The target is the TrpR-like protein YerC/YecD from the Terrabacteria group.

Target sequence: MEYKYKAMGEEINELYRAILKLNSIEECYKFFDDLCTINEIEAFGQRLEVAKLIDQKVTYQEIERRTGVSAATISKISKAYMYGPGGYKLIIEKLKD

Starting antibody Fv, numbered sequentially along each chain: VH: EVQLVQSGPELKKPGASVKVSCKASGYTFTDDFMNWVRQAPGQGLEWMGWIDTGSGEPTYADDFKGRFVFSLDTSVSTAYLQISSLKAEDTAVYYCERMGKDNNWGQGTLVTVSS VL: DIQVTQSPSSLSASVGDRVTITCITSTDDVDLVNWYQQKPGKVPKLLISGTAYLQPGVPSRFSGSGSGTDFTLTISSLQPEDVATYYCLQLWDEPDTFGQGTKVEIK

Structure prediction before any mutation:
Amino acid sequence: MEYKYKAMGEEINELYRAILKLNSIEECYKFFDDLCTINEIEAFGQRLEVAKLIDQKVTYQEIERRTGVSAATISKISKAYMYGPGGYKLIIEKLKD
Amino acid sequence: EVQLVQSGPELKKPGASVKVSCKASGYTFTDDFMNWVRQAPGQGLEWMGWIDTGSGEPTYADDFKGRFVFSLDTSVSTAYLQISSLKAEDTAVYYCERMGKDNNWGQGTLVTVSS
Amino acid sequence: DIQVTQSPSSLSASVGDRVTITCITSTDDVDLVNWYQQKPGKVPKLLISGTAYLQPGVPSRFSGSGSGTDFTLTISSLQPEDVATYYCLQLWDEPDTFGQGTKVEIK
């Protein structure tokens, strides 16, 4: 089955090829520190943590209490988890290995 | 099989109240969000808001803050929409909708408000 | 609030025609749009979630695309059973907002 994604193109493919070359947490720190702002890195980590809690069926009220993330942000992450192409579920399962 | 079964049609006078029920079956009710959507006769769909069925926390669109109240009874896996001080312009079909890719709609509840 | 303007409001086309329905959002950062189909006398049905992700059981002639302000639903070859009103929903920022609908008919 062919998937159609939000942003597609050779530039985007090349970014993903670069990410697939990372082999350690240290290499990830180096690349993402150059690529992103500190706020962007922190936001990405927070989104993944919230998505993991959603996958575990933690209530949104409890997620807010544990993480301090606003209800609006939890709603956006939940909508991506529920309506997206399954990327959160894919990576969460891989991380259990 | 997932089902959302709503209460039957209501005929009300202006100033009265109505409570629409939406009973869920076939999934864990408290794991999801429940949307409420309105459709006036001959009109399009209008998002009213949602309720977190785990916590009971509602969120309302601006036009629905006030007279519209979402609530739950988790012991019977049921979401409720209460409308107070009914007006003629509240005449519509009201839908409950399970949010997400495992999307399901209730059959709709017609509320008619007329003198 | 993000406003959504759907066009056209109605269209009439022949079986086999390519049909395109457009939603334009009032802000240019919208990233998440759903498409719904409502056949006459029926409850709405989710066709496409997250701008582009086709729901199970929905025919492959339906597709969605877009980003920023312009989002489209395309029916590559219109069939008689596609007679319905189609709605887009932006769910990027609350309150979620429906377009006003596009009524699709067969000539």
């Amino acid at each position: 089955m062919e998937y159609k994604y939000k942003a597609m193109g050779e530039e985007i493919n090349e970014l993903y090829r670069a990410i697939l070359k990372l082999n350690s947490i240290e290499e990830c720190y180096k690349f993402f520190d150059d690529l992103c702002t500190i706020n962007e890195i922190e936001a990405f980590g927070q989104r993944l943590e919230v998505a993991k809690l959603i996958d575990q069926k933690v209530t949104y009220q409890e997620i807010e209490r544990r993480t301090g993330v606003s209800a609006a942000t939890i709603s956006k992450i939940s909508k991506a988890y529920m309506y997206g192409p399954g990327g959160y579920k894919l990576i969460i399962e891989k991380l259990k290995d | 099989e997932v089902q959302l079964v709503q209460s039957g049609p209501e005929l009300k006078k202006p100033g009265a109240s109505v409570k629409v029920s939406c009973k869920a079956s076939g999934y864990t009710f408290t794991d999801d969000f429940m949307n409420w959507v309105r459709q006036a006769p001959g009109q399009g769909l209008e998002w009213m808001g949602w309720i977190d069925t785990g916590s009971g926390e509602p969120t309302y669109a601006d036009d629905f803050k006030g007279r519209f109240v979402f609530s739950l009874d988790t012991s019977v896996s049921t979401a409720y929409l209460q409308i107070s001080s009914l007006k003629a312009e509240d005449t519509a079909v009201y839908y409950c909708e399970r949010m997400g890719k495992d999307n399901n709609w209730g059959q709709g509840t017609l509320v008619t408000v007329s003198s | 609030d993000i406003q959504v303007t759907q066009s056209p409001s109605s269209l009439s086309a022949s079986v086999g025609d390519r049909v395109t329905i457009t939603c334009i959002t009032s802000t240019d950062d919208v990233d998440l749009v759903n498409w719904y189909q409502q056949k006459p006398g029926k409850v709405p049905k989710l066709l496409i979630s997250g701008t582009a992700y086709l729901q199970p059981g929905v025919p492959s002639r339906f597709s969605g695309s877009g980003s920023g302000t312009d989002f489209t639903l395309t029916i590559s070859s219109l069939q008689p059973e596609d007679v319905a009103t189609y709605y887009c929903l932006q769910l990027w920022d609350e309150p979620d907002t429906f377009g006003q609908g596009t009524k699709v008919e067969i000539k």

Every structure and change in binding described here is computed, and none has been measured.

## Mutant 1: three light-chain sites

True or false: L:Asp31→Arg + L:Tyr53→Arg + L:Trp92→Phe would outperform the parent, here the starting antibody.

Prediction: False, it would underperform by a wide margin.

In the parent, L:Asp31 forms a salt bridge with the target's Lys6 (L: and H: mark the antibody's light and heavy chains, and target residues have no prefix). L:Tyr53 lies against Tyr5, Gly84 and Pro85, while L:Trp92 grazes Lys76. The mutant cannot be placed reliably, so its contacts are unknown. Arginines facing a lysine-rich surface may be repelled, but no single mutation can be blamed.

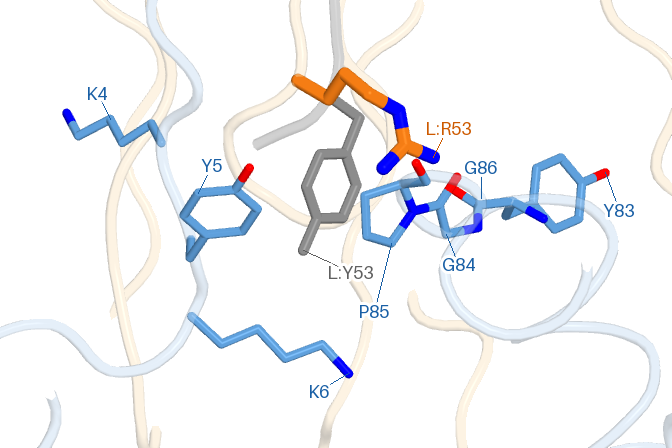
L:Tyr53→Arg laid onto the parent's pose near Tyr5, Lys6, Gly84 and Pro85, with the old side chain gray, the new one orange and target residues blue. Here and below, any dashes link polar atoms that lie close in one sampled model; only those that persist from model to model count as bonds in the text.

## Mutant 2: rearranging aromatics

Choose one label for H:Phe33→Asn + L:Val33→Phe + L:Trp92→Tyr: beneficial, detrimental or neutral.

Prediction: Neutral.

H:Phe33 rests against Tyr60, which the smaller asparagine only brushes. Neither residue at L:33 engages the target consistently, and L:Tyr92 skims Lys76 as tryptophan did. The pose moves, adding a backbone hydrogen bond between L:Gly50 and Tyr83. Gains and losses may cancel, and the parent stays.

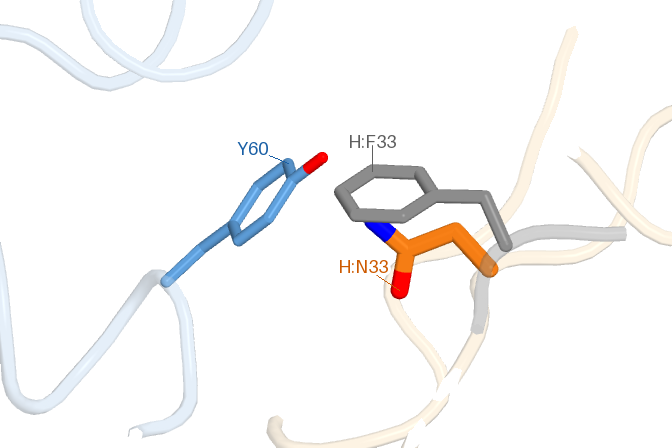
H:Phe33→Asn beside the target's Tyr60.

## Mutant 3: position 101 in CDR-H3

Give me a call on H:Lys101→Arg: keep, cut or indifferent?

Prediction: Keep; binding is expected to improve.

Both residues lie against Tyr83 and make a backbone-to-backbone hydrogen bond with Met82. Arginine gives up lysine's hydrogen bond to the Gly84 backbone, so the contacts do not explain the gain. Its flat guanidinium group might suit the tyrosine ring better. This mutant becomes the parent.

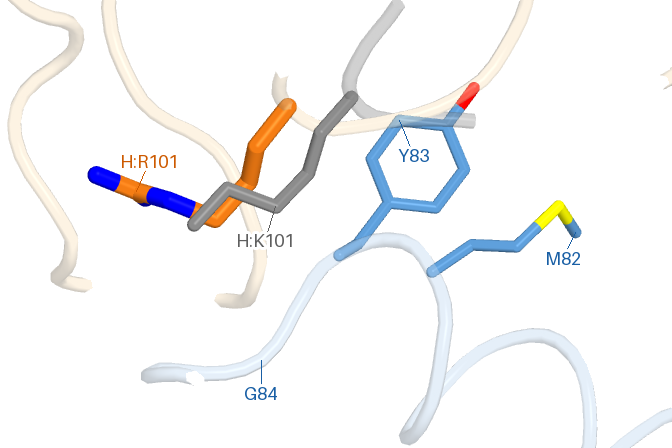
H:Lys101→Arg with the target's Met82, Tyr83 and Gly84.

## Mutant 4: position 52 in CDR-L2

Is L:Ala52→Val expected to keep, gain or lose binding?

Prediction: Likely to gain binding.

Alanine contacts only Lys4, in the target's N-terminal loop. Valine reaches Tyr5 as well, and the backbone of L:Gly64 picks up a hydrogen bond to Lys4. The branched side chain probably covers more of the loop's nonpolar surface. L:Val52 is carried forward.

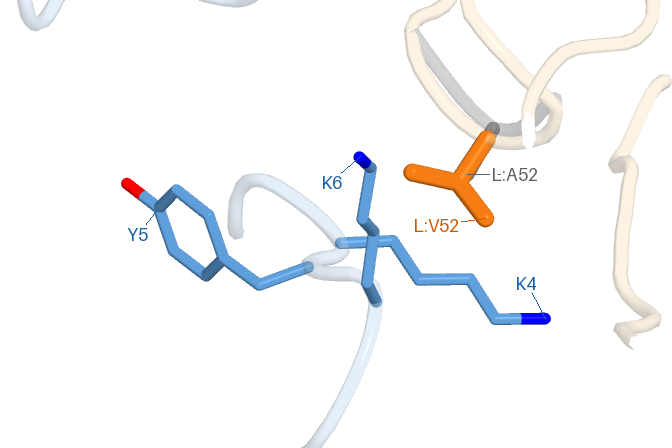
L:Ala52→Val next to the target's Lys4, Tyr5 and Lys6.

## Mutant 5: position 100 in CDR-H3

True or false: H:Gly100→Leu would bind the target better than the parent.

Prediction: False, it would bind far worse.

The glycine backbone hydrogen-bonds to Tyr83. Leucine loses that bond and presses against Tyr60, Ser75, Ser78 and Lys79 in a shifted pose. H:Phe33 and H:Trp50 now reach Ala71, but H:Asp52 comes close to the like-charged Glu64. H:Met99 lets go of Met82, and H:Arg101 of both Met82 and Tyr83. The side chain seems to find room only by displacing its neighbors, and glycine stays.

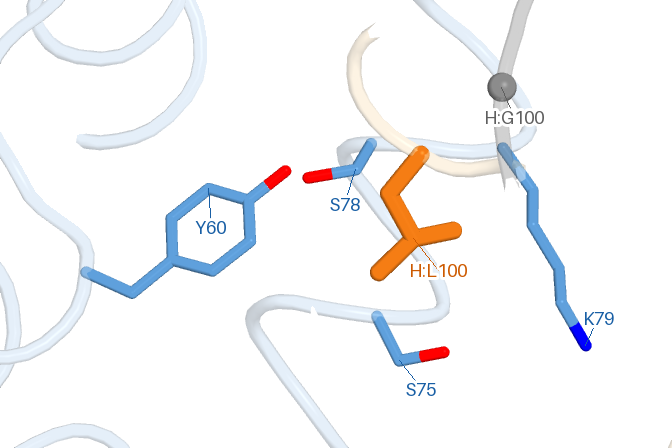
H:Gly100→Leu with the target's Tyr60, Ser75, Ser78 and Lys79, the parent laid onto the new pose.

## Mutant 6: position 54 in CDR-L2

Is L:Leu54→Met beneficial, detrimental or neutral?

Prediction: Neutral.

Leucine has no consistent contact with the target, and methionine just brushes Tyr3. The hydrogen bonds from H:Arg101 to Met82 and from L:Gly64 to Lys4 disappear, as does the contact of L:Asn34 with Tyr83, at no evident cost. This looks like a peripheral position, and the parent is unchanged.

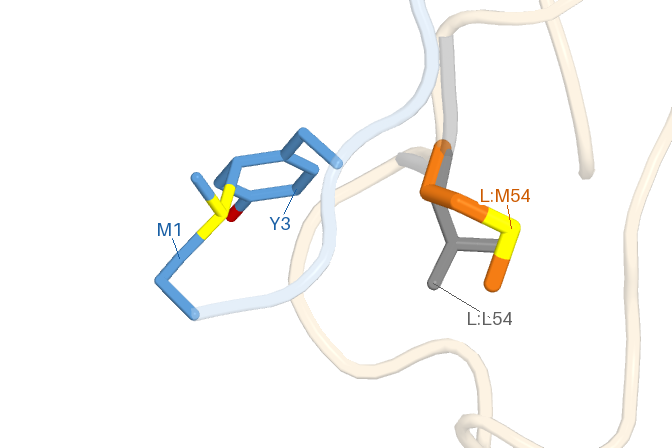
L:Leu54→Met near the target's Met1 and Tyr3.

## Mutant 7: position 93 in CDR-L3

What is the call on L:Asp93→Ala: keep, cut or indifferent?

Prediction: Indifferent; computed binding is about flat.

Aspartate forms a salt bridge with Lys76, and alanine puts nothing in its place. A salt bridge can be worth little when water solvates both partners well, which may be the case here. The parent retains its aspartate.

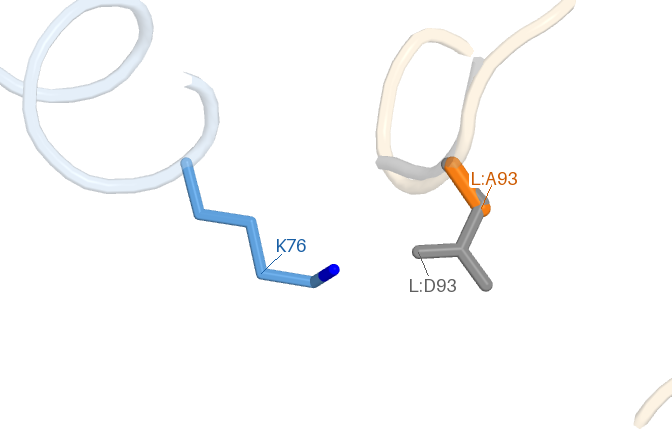
L:Asp93→Ala opposite the target's Lys76.

## Mutant 8: methionine in CDR-H3

Should we expect H:Gly100→Met to keep, gain or lose binding?

Prediction: Likely to lose a great deal of binding.

The backbone hydrogen bond moves from Tyr83 to Ser78 as the pose changes. The bonds from H:Arg101 to Met82, L:Gly64 to Lys4 and L:Glu94 to Ser75 all break. Methionine is unbranched and more flexible than leucine, yet it also fares badly, which suggests that bulk is the problem. The mutation is dropped.

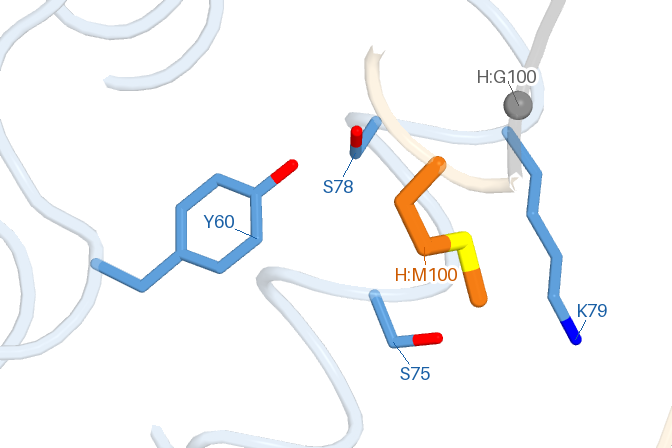
H:Gly100→Met with the target's Tyr60, Ser75, Ser78 and Lys79, the parent laid onto the new pose.

## Mutant 9: position 35 in CDR-H1

True or false: H:Asn35→Leu would outperform the parent.

Prediction: False, the two would roughly tie.

Asparagine and leucine both make only glancing contact with Tyr83, so the more hydrophobic side chain apparently has little extra surface to cover. The L:Gly64 bond to Lys4 again vanishes without a clear penalty, suggesting that it contributes little. The parent stands.

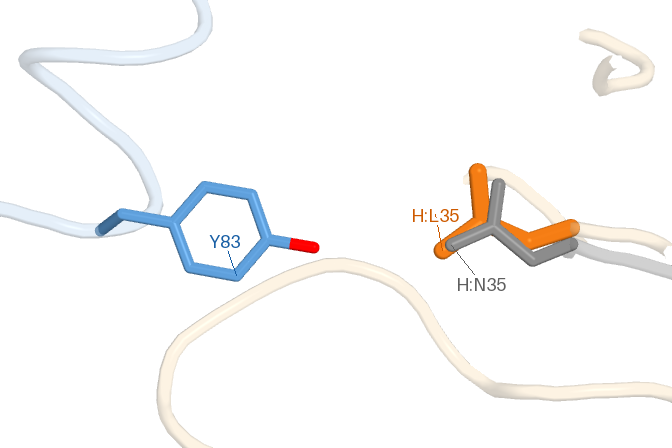
H:Asn35→Leu near the target's Tyr83.

## Mutant 10: position 91 in CDR-L3

Which label fits L:Leu91→Glu: beneficial, detrimental or neutral?

Prediction: Strongly detrimental.

Leucine nestles against Lys79 and Tyr83, and its backbone hydrogen-bonds to Lys79. With glutamate the pose shifts, and of these only the packing against Lys79 survives. L:Tyr53 gains contact with Lys6, while L:Gly64 loses its bond to Lys4. The site probably prefers a nonpolar side chain despite the nearby lysine, and leucine stays.

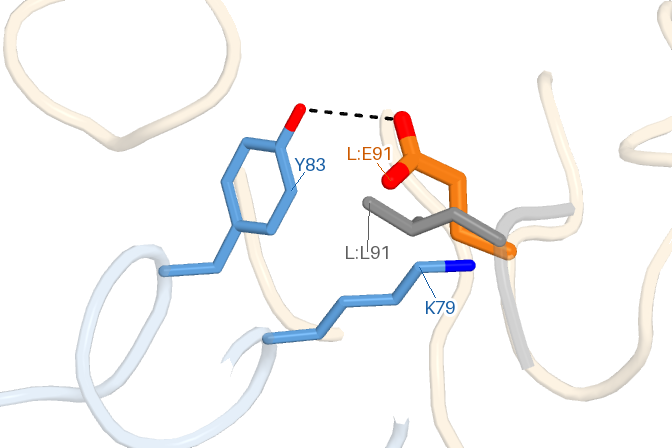
L:Leu91→Glu with the target's Lys79 and Tyr83.

## Mutant 11: position 52 in CDR-H2

Keep, cut or indifferent: where does H:Asp52→Glu fall?

Prediction: Keep; modelled binding improves.

Aspartate makes no lasting contact with the target. Glutamate, one methylene longer, lies against Thr59 and Tyr60 and hydrogen-bonds to the Tyr60 backbone. H:Phe33 also gains contact with Met82. Since the charge is the same, extra reach is the likely cause. This mutant is the new parent.

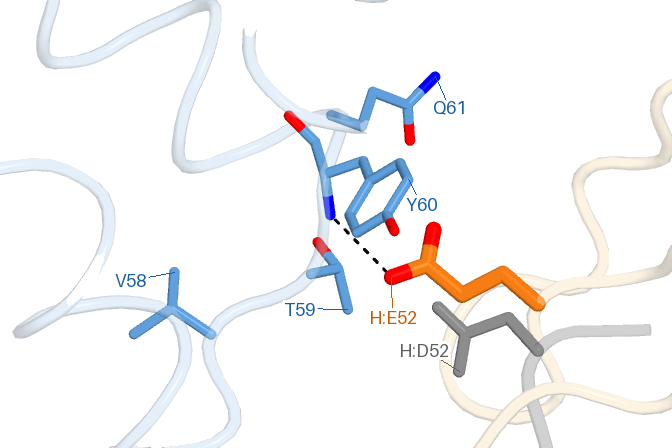
H:Asp52→Glu beside the target's Val58, Thr59, Tyr60 and Gln61.

## Mutant 12: L:91 on the updated parent

With H:Glu52 in place, is L:Leu91→Glu expected to keep, gain or lose binding?

Prediction: Likely to lose binding, and by a lot.

This time glutamate preserves leucine's contacts and adds a salt bridge with Lys79 and a hydrogen bond to Tyr83. L:Leu32 reaches Tyr83 too. The contacts alone therefore do not account for the loss. One explanation that fits both attempts is that stripping water from a carboxylate costs more than this site repays, especially as L:Glu94 and L:Asp96 already pair with Lys79. Leucine is retained.

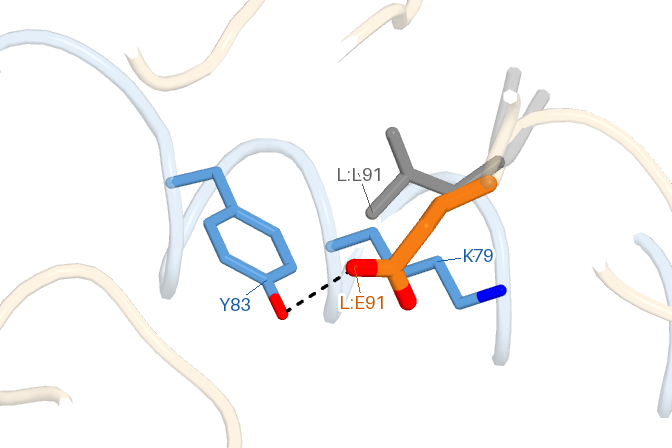
L:Leu91→Glu on the updated parent, with the target's Lys79 and Tyr83.

## Mutant 13: position 57 in CDR-H2

True or false: H:Glu57→Asp would bind more strongly than the parent.

Prediction: False, they would be about level.

Neither acid holds a contact with the target. Shortening a side chain that is not engaged, while preserving its charge, presumably changes little. The parent carries on as it is.

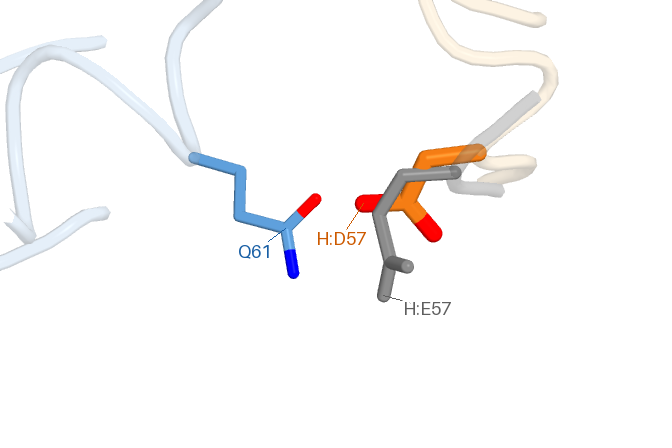
H:Glu57→Asp near the target's Gln61.

## Mutant 14: changes in both chains

Pick a label for H:Gly54→Gln + L:Gly50→Asn + L:Asp96→Glu: beneficial, detrimental or neutral.

Prediction: Beneficial.

H:Gly54 only skims Thr59, whereas glutamine rests against it and hydrogen-bonds to the Lys57 backbone. L:Gly50 grazes Tyr83, whereas asparagine contacts both Tyr83 and Lys6 and hydrogen-bonds to the lysine. L:Glu96 maintains the salt bridge with Lys79.

Nearby, L:Asp31 adds a backbone hydrogen bond to Lys6, L:Val52 reaches Lys6, and L:Leu46 contacts Tyr83. In exchange, H:Glu52 loses Thr59 and its bond to Tyr60, and H:Phe33 loses Met82. Filling space beside the glycines with polar side chains plausibly helps, though the credit cannot be divided. All three mutations enter the parent.

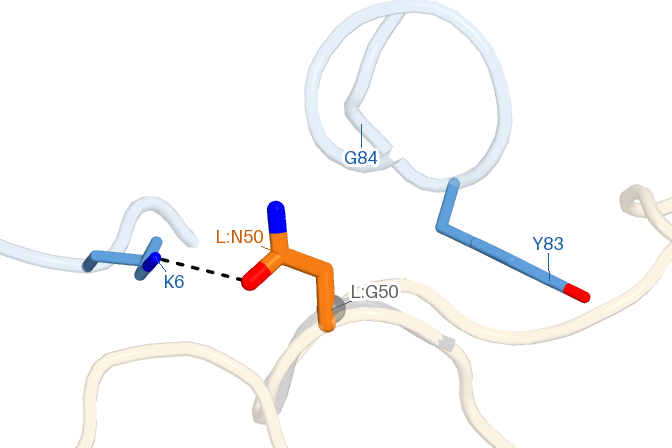
L:Gly50→Asn with the target's Lys6, Tyr83 and Gly84.

## Mutant 15: revisiting L:52

Give me a call on the reversion L:Val52→Ala: keep, cut or indifferent?

Prediction: Indifferent; expected binding hardly moves.

Valine sits against Lys4, Tyr5 and Lys6, all of which alanine touches only lightly. Valine was favored in mutant 4, so its value seems to depend on context. Perhaps L:Asn50 and L:Asp31 now hold this loop well enough. The parent keeps valine.

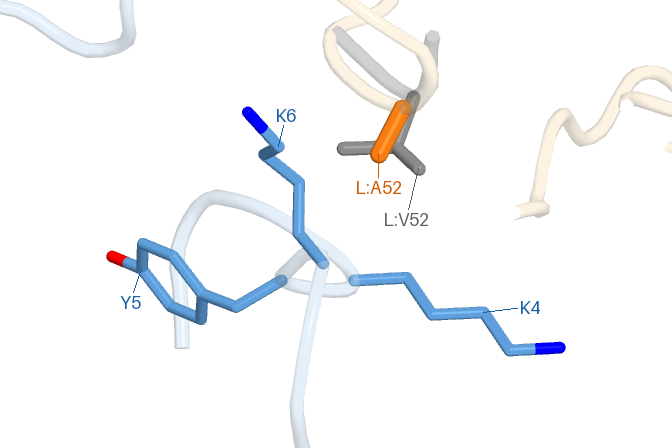
L:Val52→Ala next to the target's Lys4, Tyr5 and Lys6.

## Mutant 16: position 31 in CDR-H1

Would H:Asp31→Glu be expected to keep, gain or lose binding?

Prediction: Likely to keep it.

Both acids lie against Lys57 without forming a salt bridge, and elsewhere L:Leu46 slips off Tyr83. Unlike at H:52, the extra methylene finds no new partner, which may be why it makes no clear difference. Aspartate remains.

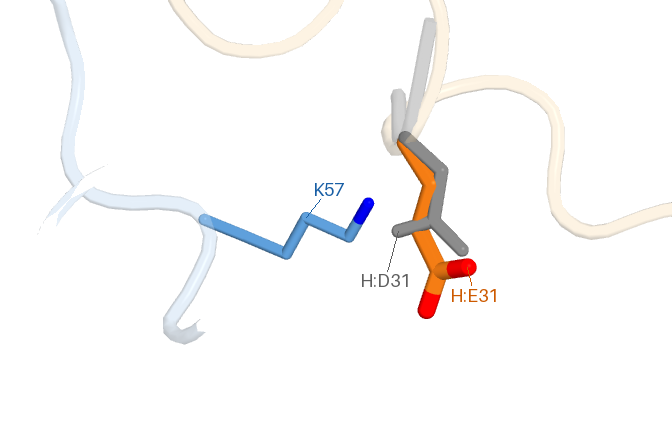
H:Asp31→Glu beside the target's Lys57.

## Mutant 17: H:100 on the updated parent

True or false: H:Gly100→Leu would outperform the current parent.

Prediction: False, it would fall far short.

Leucine again trades glycine's backbone bond to Tyr83 for contact with Tyr60, Ser75 and Lys79. H:Met99 picks up a backbone bond to Tyr83 but loses Met82, while H:Arg101 loses Tyr83 and H:Trp50 loses Lys79. The changes made since mutant 5 do not appear to have made room for a large side chain, so glycine stays.

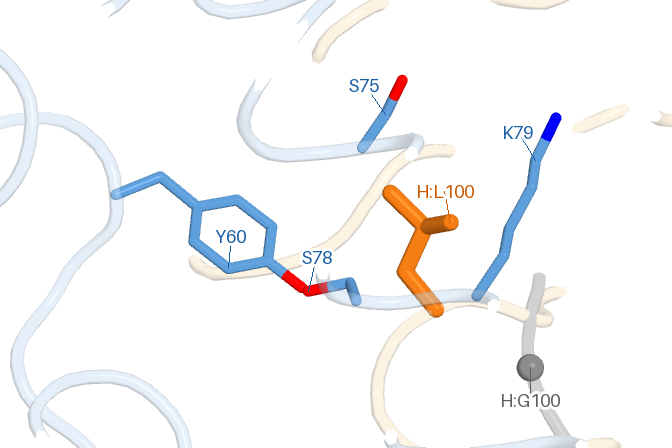
H:Gly100→Leu on the updated parent, which is laid onto the new pose, with the target's Tyr60, Ser75, Ser78 and Lys79.

## Mutant 18: three neighbors of Tyr83

Choose one label for H:Arg101→Ser + L:Asn34→Ile + L:Asn50→Ser: beneficial, detrimental or neutral.

Prediction: Detrimental.

H:Ser101 hydrogen-bonds to the Met82 backbone but lacks arginine's contact with Tyr83. L:Ile34 meets Tyr83 as asparagine did. L:Ser50 preserves the hydrogen bond to Lys6 but no longer packs against Lys6 or Tyr83. L:Leu46 also loses Tyr83, and L:Tyr53 loses Gly84. Thinner cover around Tyr83 is a likely cause, although the mutations were not tested separately. The mutant is set aside.

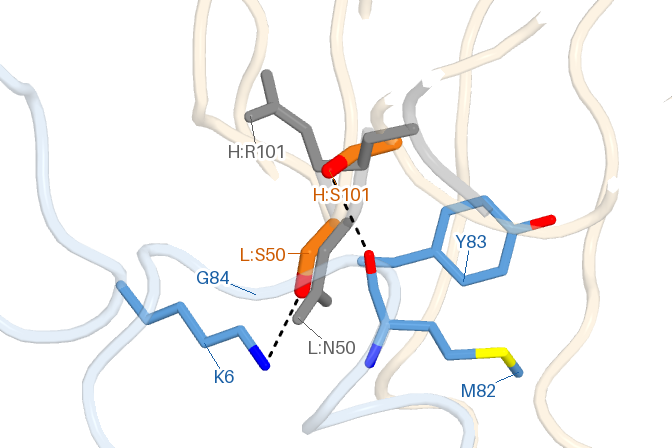
H:Arg101→Ser + L:Asn50→Ser with the target's Lys6, Met82, Tyr83 and Gly84.

## What the predictions favor

The best design is mutant 14, which has a confidently modelled interface and is predicted to bind far better than the starting antibody. It carries H:Asp52→Glu + H:Gly54→Gln + H:Lys101→Arg + L:Gly50→Asn + L:Ala52→Val + L:Asp96→Glu.

Its sequence: VH: EVQLVQSGPELKKPGASVKVSCKASGYTFTDDFMNWVRQAPGQGLEWMGWIETQSGEPTYADDFKGRFVFSLDTSVSTAYLQISSLKAEDTAVYYCERMGRDNNWGQGTLVTVSS VL: DIQVTQSPSSLSASVGDRVTITCITSTDDVDLVNWYQQKPGKVPKLLISNTVYLQPGVPSRFSGSGSGTDFTLTISSLQPEDVATYYCLQLWDEPETFGQGTKVEIK

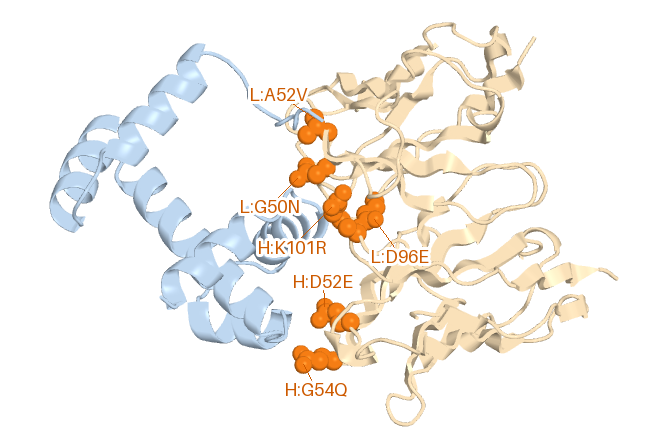
The whole complex, with the target pale blue, the antibody pale orange and the side chains that differ from the start shown as orange spheres.

The predictions favor a binder that encloses the target's Tyr83. H:Met99, H:Arg101, L:Asn34, L:Leu46, L:Ser49, L:Asn50 and L:Leu91 surround it, and the H:Gly100 backbone hydrogen-bonds to it. The clearest preferences are glycine at H:100 and nonpolar leucine at L:91, with arginine preferred over lysine at H:101.

Around that core, the target's lysines are met by acids: L:Glu94 and L:Glu96 at Lys79, and L:Asp31 at Lys6. The L:Asp93 salt bridge with Lys76 appears dispensable. Polar side chains long enough to reach the Lys57 to Tyr60 stretch are favored, namely glutamate at H:52 and, as part of a combined change, glutamine at H:54. L:Val52 and L:Tyr53 cover the N-terminal loop, though the valine matters less in the later design.

The predictions argue against bulk at H:100, a carboxylate at L:91 and, less certainly, smaller side chains around Tyr83 or arginines facing the N-terminal lysines. New contacts did not make up for crowding or charging the core, and conservative swaps that found no substantial new partner mostly left predicted binding where it was.